A lysine at the start of a helix marked the site on the target, a bacterial HAD hydrolase-like protein. Beside it lay a proline-bearing loop and a largely nonpolar helical face, against which a 93-residue minibinder set its third and fourth helices. All structures and binding outcomes described here were computed, not measured.

Target sequence: MTVSHVSISSEDVLNPKIQAIFFDLGDTLVRPPRTWLPGAKAALAALKAKGFRIGIISNTTGLANRAAILSLLPIDFDITVFEAALVLFSSEVGIEKPKKGIFEKAVAATTGAAAKCLYCSENPVETLAAQAVGMRSLRIVTGSDDLTRLDTYITQSL

Starting binder: SREREREREEANRDVVNAINAVSALAGELGRRGAKNMTPEEREEAFRQFERLLAGLSQEQKALVLSVVAIRAIKADDKGYDVAEFIVEFILRL

Round 1 tried Ile73Met + Tyr80Trp + Glu84Tyr in the binder. Ile73 lay against target Lys100, Leu128, Ala129 and Ala132, Tyr80 against Pro98 and Lys99, and Glu84 against Val125; the first two also made backbone-mediated hydrogen bonds with Lys100. What the combination produced was far weaker predicted binding than the starting design, which remained the reference. No reliable pose emerged. Reshaping so much of the interface may have spoiled the fit, but no mutation could be singled out.

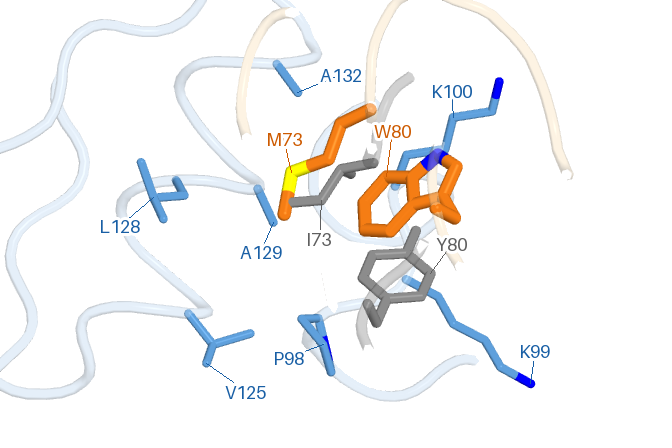
Ile73Met and Tyr80Trp near target Pro98, Lys100 and Leu128, with old side chains gray, new ones orange and target residues blue. Each close-up shows one of several predicted models, with close polar atoms joined by dashes; the description keeps to bonds found in a majority of the models.

Round 2 made Ala69Leu in helix 3, where the alanine grazed target Leu128. The predicted change in binding was a large decrease. The binder could not be placed with confidence, suggesting too little room for leucine.

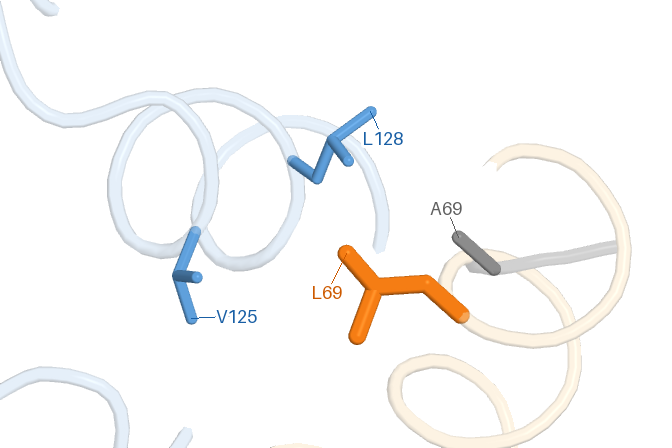
Ala69Leu beside target Val125 and Leu128.

Round 3 tested Lys74Met, also in helix 3. This lysine rested on target Ala132 and had a backbone hydrogen bond to Lys100. For this binder, the mutation was predicted to hinder binding severely. The docking became uncertain; since methionine has a similar reach, the lost charge may have mattered.

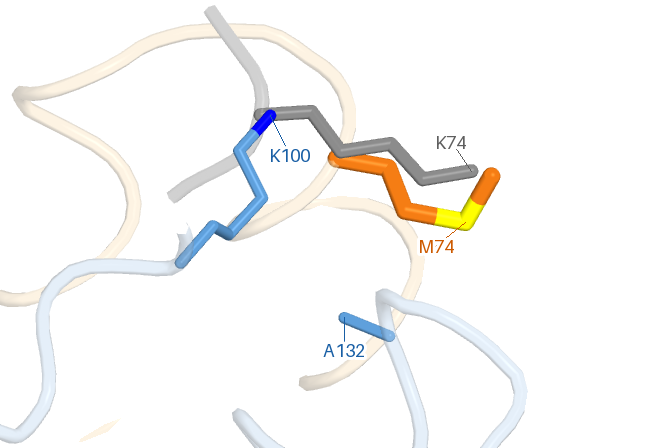
Lys74Met with target Lys100 and Ala132.

Round 4 brought Lys74Ala + Glu84Gly, trimming the side chains that met target Ala132 and Val125. The pair produced weaker modelled binding. Ala74 kept its backbone bond but left Ala132, Gly84 only brushed Val125, and in the shifted pose binder Ile73 and Tyr80 lost their hydrogen bonds to Lys100. Reduced packing and a flexible glycine within helix 4 could both have contributed.

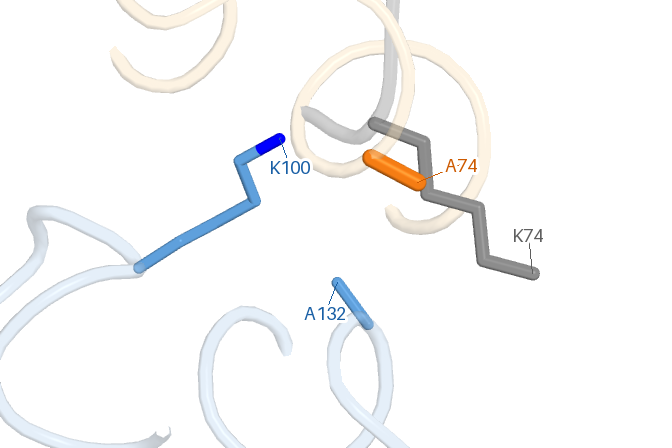
Lys74Ala with target Lys100 and Ala132.

Round 5 introduced Leu91Glu in helix 4, where the leucine just reached target Arg139. The computed change in binding was a large increase, and this design became the reference. The pose shifted, leaving Glu91 in light contact with target Pro124. A carboxylate plausibly suited the arginine's surroundings better than leucine did, although no salt bridge appeared in this model.

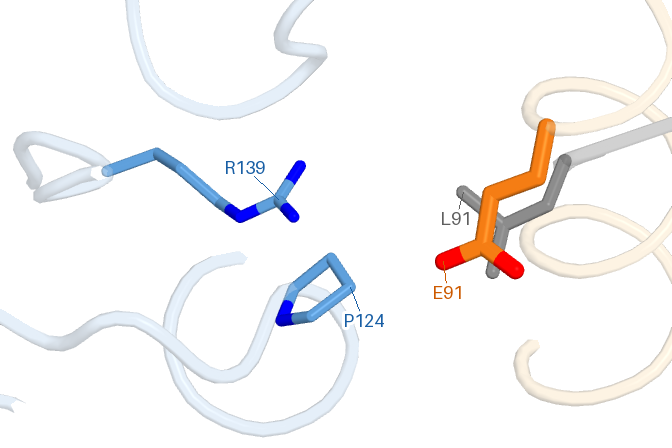
Leu91Glu near target Pro124 and Arg139.

Round 6 combined Ile70Val + Tyr80Leu. Ile70, in helix 3, sat against target Leu128, Gln131 and Ala132, while Tyr80, in helix 4, covered Pro98 and Lys99 and bonded to the Lys100 backbone. The pair helped predicted binding, and both mutations were carried forward. The smaller residues kept the same packing partners, though the tyrosine's hydrogen bond was gone. Less bulk may have let the helices seat more comfortably, but the two effects were not separated.

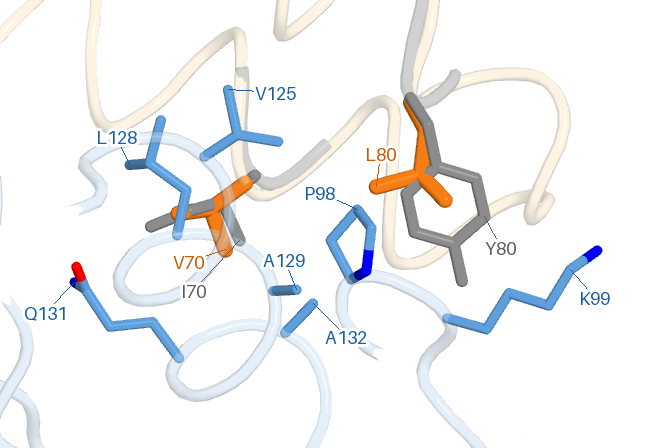
Tyr80Leu and Ile70Val with target Pro98, Lys99, Leu128, Gln131 and Ala132.

Round 7 tried Lys74Phe + Asp76Glu + Leu80Trp. Lys74 contacted target Lys100 and Ala132, Asp76 skimmed Lys100 from the loop between the helices, and Leu80 lay on Pro98 and Lys99. What these produced was much weaker predicted binding. There was no dependable pose, perhaps because the new aromatic rings crowded the region around Lys100.

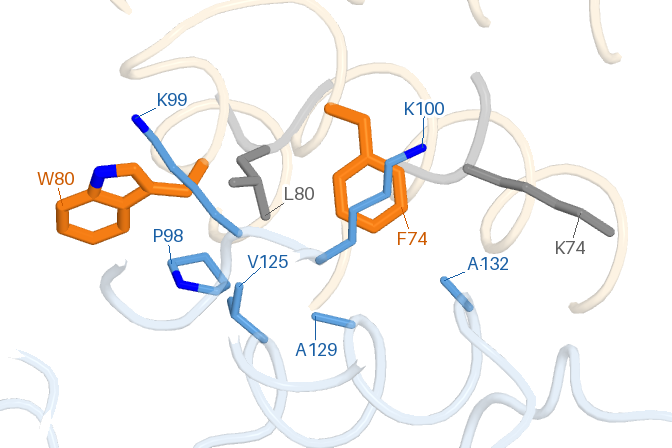
Leu80Trp and Lys74Phe near target Pro98, Lys99, Lys100 and Ala132.

Round 8 made Ala69Val + Leu80Tyr. In the reference, Ala69 was now packed against target Leu128, and Leu80 against Pro98 and Lys99. The expected change in binding was a steep decrease, and the complex was poorly defined. Tyrosine had been accommodated in earlier designs, so suspicion fell on valine, which is larger than alanine and less suited to a helix, though it was not tested alone.

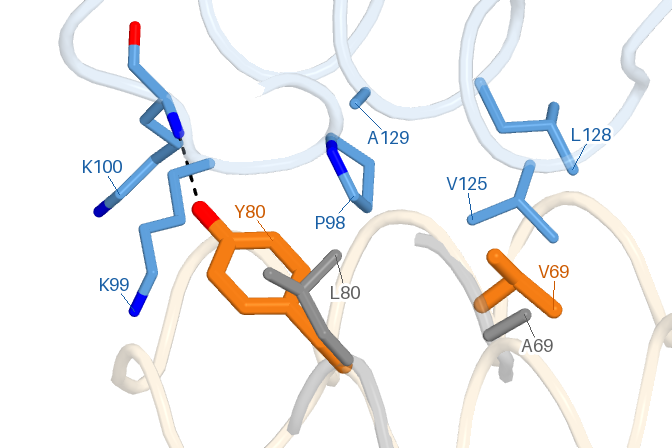
Leu80Tyr and Ala69Val near target Pro98, Lys99 and Leu128.

Round 9 tested Val70Asn, at the valine touching target Leu128, Gln131 and Ala132. For this binder, the mutation greatly hindered modelled binding. No convincing arrangement was found. Asparagine is close to valine in size, so the likely cost was pressing a polar amide onto a mostly nonpolar patch.

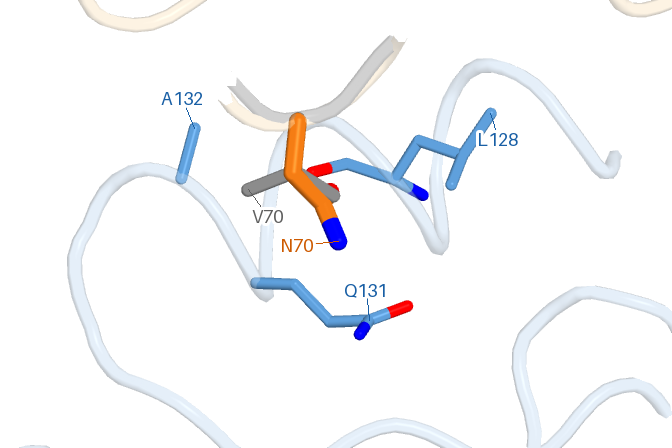
Val70Asn, laid onto the earlier design's pose, with target Leu128, Gln131 and Ala132.

Round 10 introduced Asp77Val near the start of helix 4, where the aspartate lightly touched target Lys99 and Lys100. It produced far weaker computed binding. Val77 made no consistent contact with the target. The acid had probably offered the lysines an electrostatic attraction, which needs little direct contact.

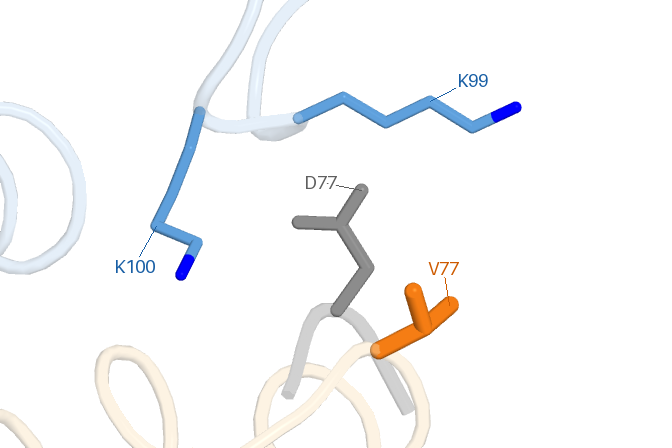
Asp77Val beside target Lys99 and Lys100.

Round 11 combined Gly30Glu + Ser66Asn + Val82Ile. Ser66, in helix 3, grazed target Leu128; Gly30 in helix 1 and Val82 in helix 4 had no regular target partners. The predicted change in binding was an increase, and all three mutations entered the reference. Asn66 hydrogen-bonded to target Gln131, while binder Asp77 now leaned on Lys99 and bonded to the Lys100 backbone. The longer reach of asparagine offered the most direct explanation, but Glu30 and Ile82, still without lasting contacts, could have acted through the binder's fold.

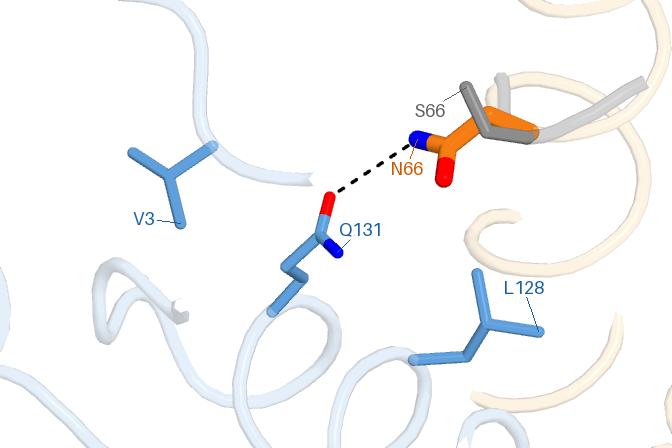
Ser66Asn with target Val3, Leu128 and Gln131.

Round 12 tried Arg8Trp + Ile73Trp + Asp76Trp. Arg8, in helix 1, had no stable target contact, Ile73 sat between target Lys100 and the helix bearing Leu128, and Asp76 brushed Lys100. The set was predicted to hinder binding badly. The binder found no settled position, plausibly because tryptophan overfilled the space at 73, although the other mutations could not be excluded.

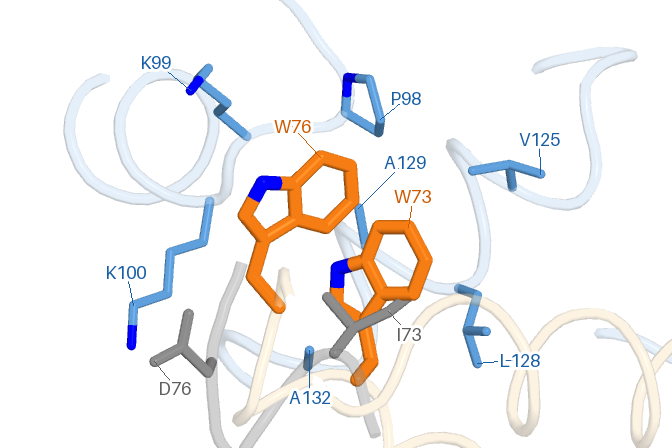
Ile73Trp and Asp76Trp near target Lys100, Leu128, Ala129 and Ala132.

Round 13 made Ile73Val alone, at the isoleucine touching target Lys100, Leu128, Ala129 and Ala132. What it produced was weaker predicted binding. Valine kept the backbone hydrogen bond and the other packing but no longer reached Leu128, suggesting that isoleucine's extra carbon filled useful space.

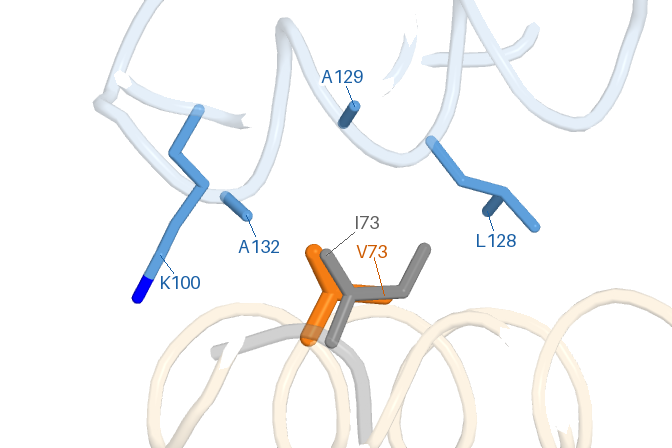
Ile73Val among target Lys100, Leu128, Ala129 and Ala132.

Round 14 brought Ile73Val + Leu80Tyr + Glu91Ala. Ile73 spanned target Lys100 and Leu128, Leu80 covered Pro98 and Lys99, and Glu91 by now formed a salt bridge with Arg139. The modelled change in binding was a large decrease, with no trustworthy pose. The loss exceeded that from Ile73Val alone, implicating the tyrosine, the alanine or their combination with the valine.

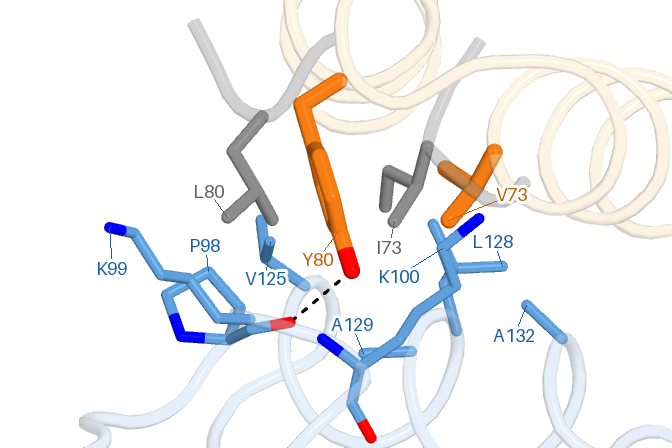
Ile73Val and Leu80Tyr near target Pro98, Lys99, Lys100 and Leu128.

Round 15 tested Arg8Val + Lys74Trp + Leu80Ile. Arg8 lacked a regular partner, Lys74 met target Lys100 and Ala132, and Leu80 met Pro98 and Lys99. Together the mutations strongly hindered predicted binding. Val8 stayed uninvolved, Trp74 lay against Lys100 and Ala132 without the backbone bond, and Ile80 kept only Pro98. Binder Ile73 gained contacts with Pro98, Lys99 and Val125, but Asn66 and Val70 lost Gln131, and Ala69 lost its packing against Leu128. Helix 3 seemed to have traded away part of its hold on the target helix.

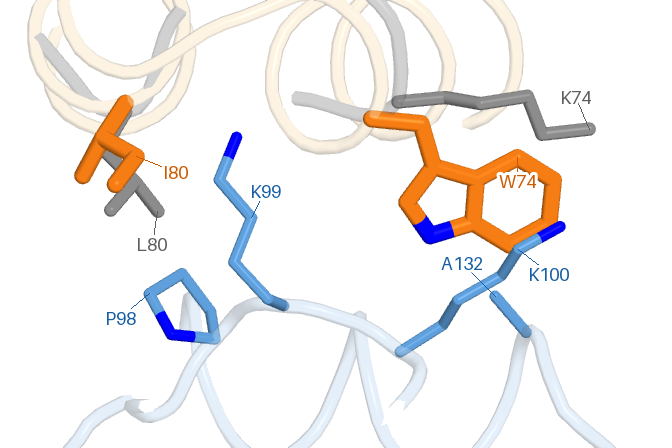
Leu80Ile and Lys74Trp, with the old binder laid onto the new pose, near target Pro98, Lys99, Lys100 and Ala132.

Round 16 made Glu91Gln, neutralizing the salt-bridge partner of target Arg139. It produced essentially unaltered predicted binding, and the reference kept Glu91. Gln91 had no persistent target contact, so the bridge apparently contributed little. The earlier gain at this position may have owed more to replacing leucine with a polar residue than to charge.

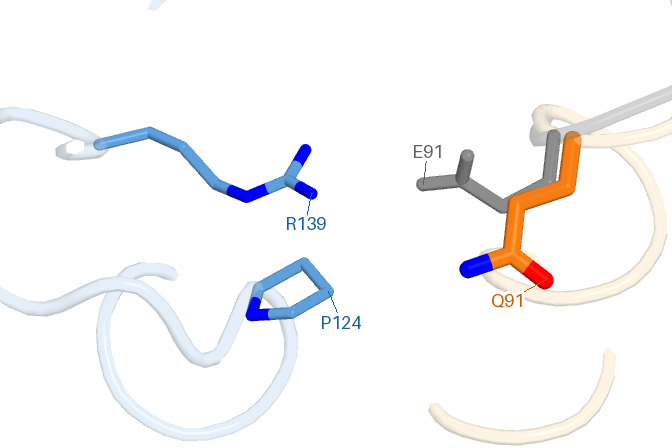
Glu91Gln near target Pro124 and Arg139.

The best design was therefore that of round 11, carrying Gly30Glu + Ser66Asn + Ile70Val + Tyr80Leu + Val82Ile + Leu91Glu. It was predicted to bind far better than the start, through a confidently modelled interface.

Final binder: SREREREREEANRDVVNAINAVSALAGELERRGAKNMTPEEREEAFRQFERLLAGLSQEQKALVLNVVAVRAIKADDKGLDIAEFIVEFIERL

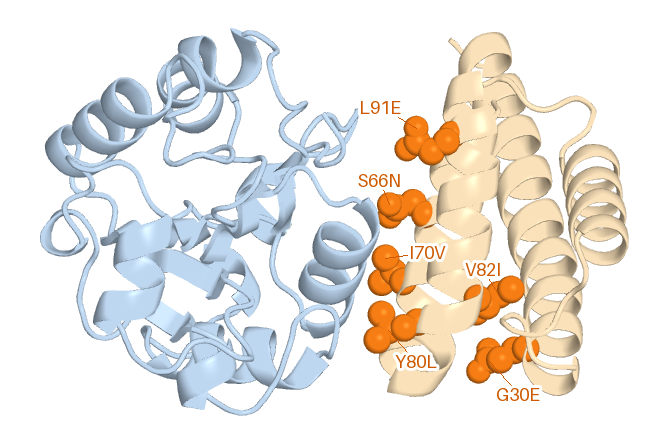
The whole final complex, with the target pale blue, the binder pale orange and side chains that differ from the start as orange spheres.

The predictions favored a compact nonpolar core on the binder: Ala69 against target Leu128, Val70 against Leu128, Gln131 and Ala132, and Ile73 reaching from Lys100 to Leu128. On helix 4, Leu80 covered target Pro98 and Lys99, while Glu84 and the untested Val87 lay against Val125. Around this core they favored polar side chains, with Asn66 bonding to target Gln131, Lys74 retained, the acidic Asp77 beside the target's lysines, and glutamate or glutamine at 91. They argued against enlarging Ala69, making position 70 polar, shortening Ile73, or putting nonpolar residues at 74 or 77. Large aromatics introduced at 73, 74, 76 or 80 also looked best avoided, though these were only ever tried alongside other mutations.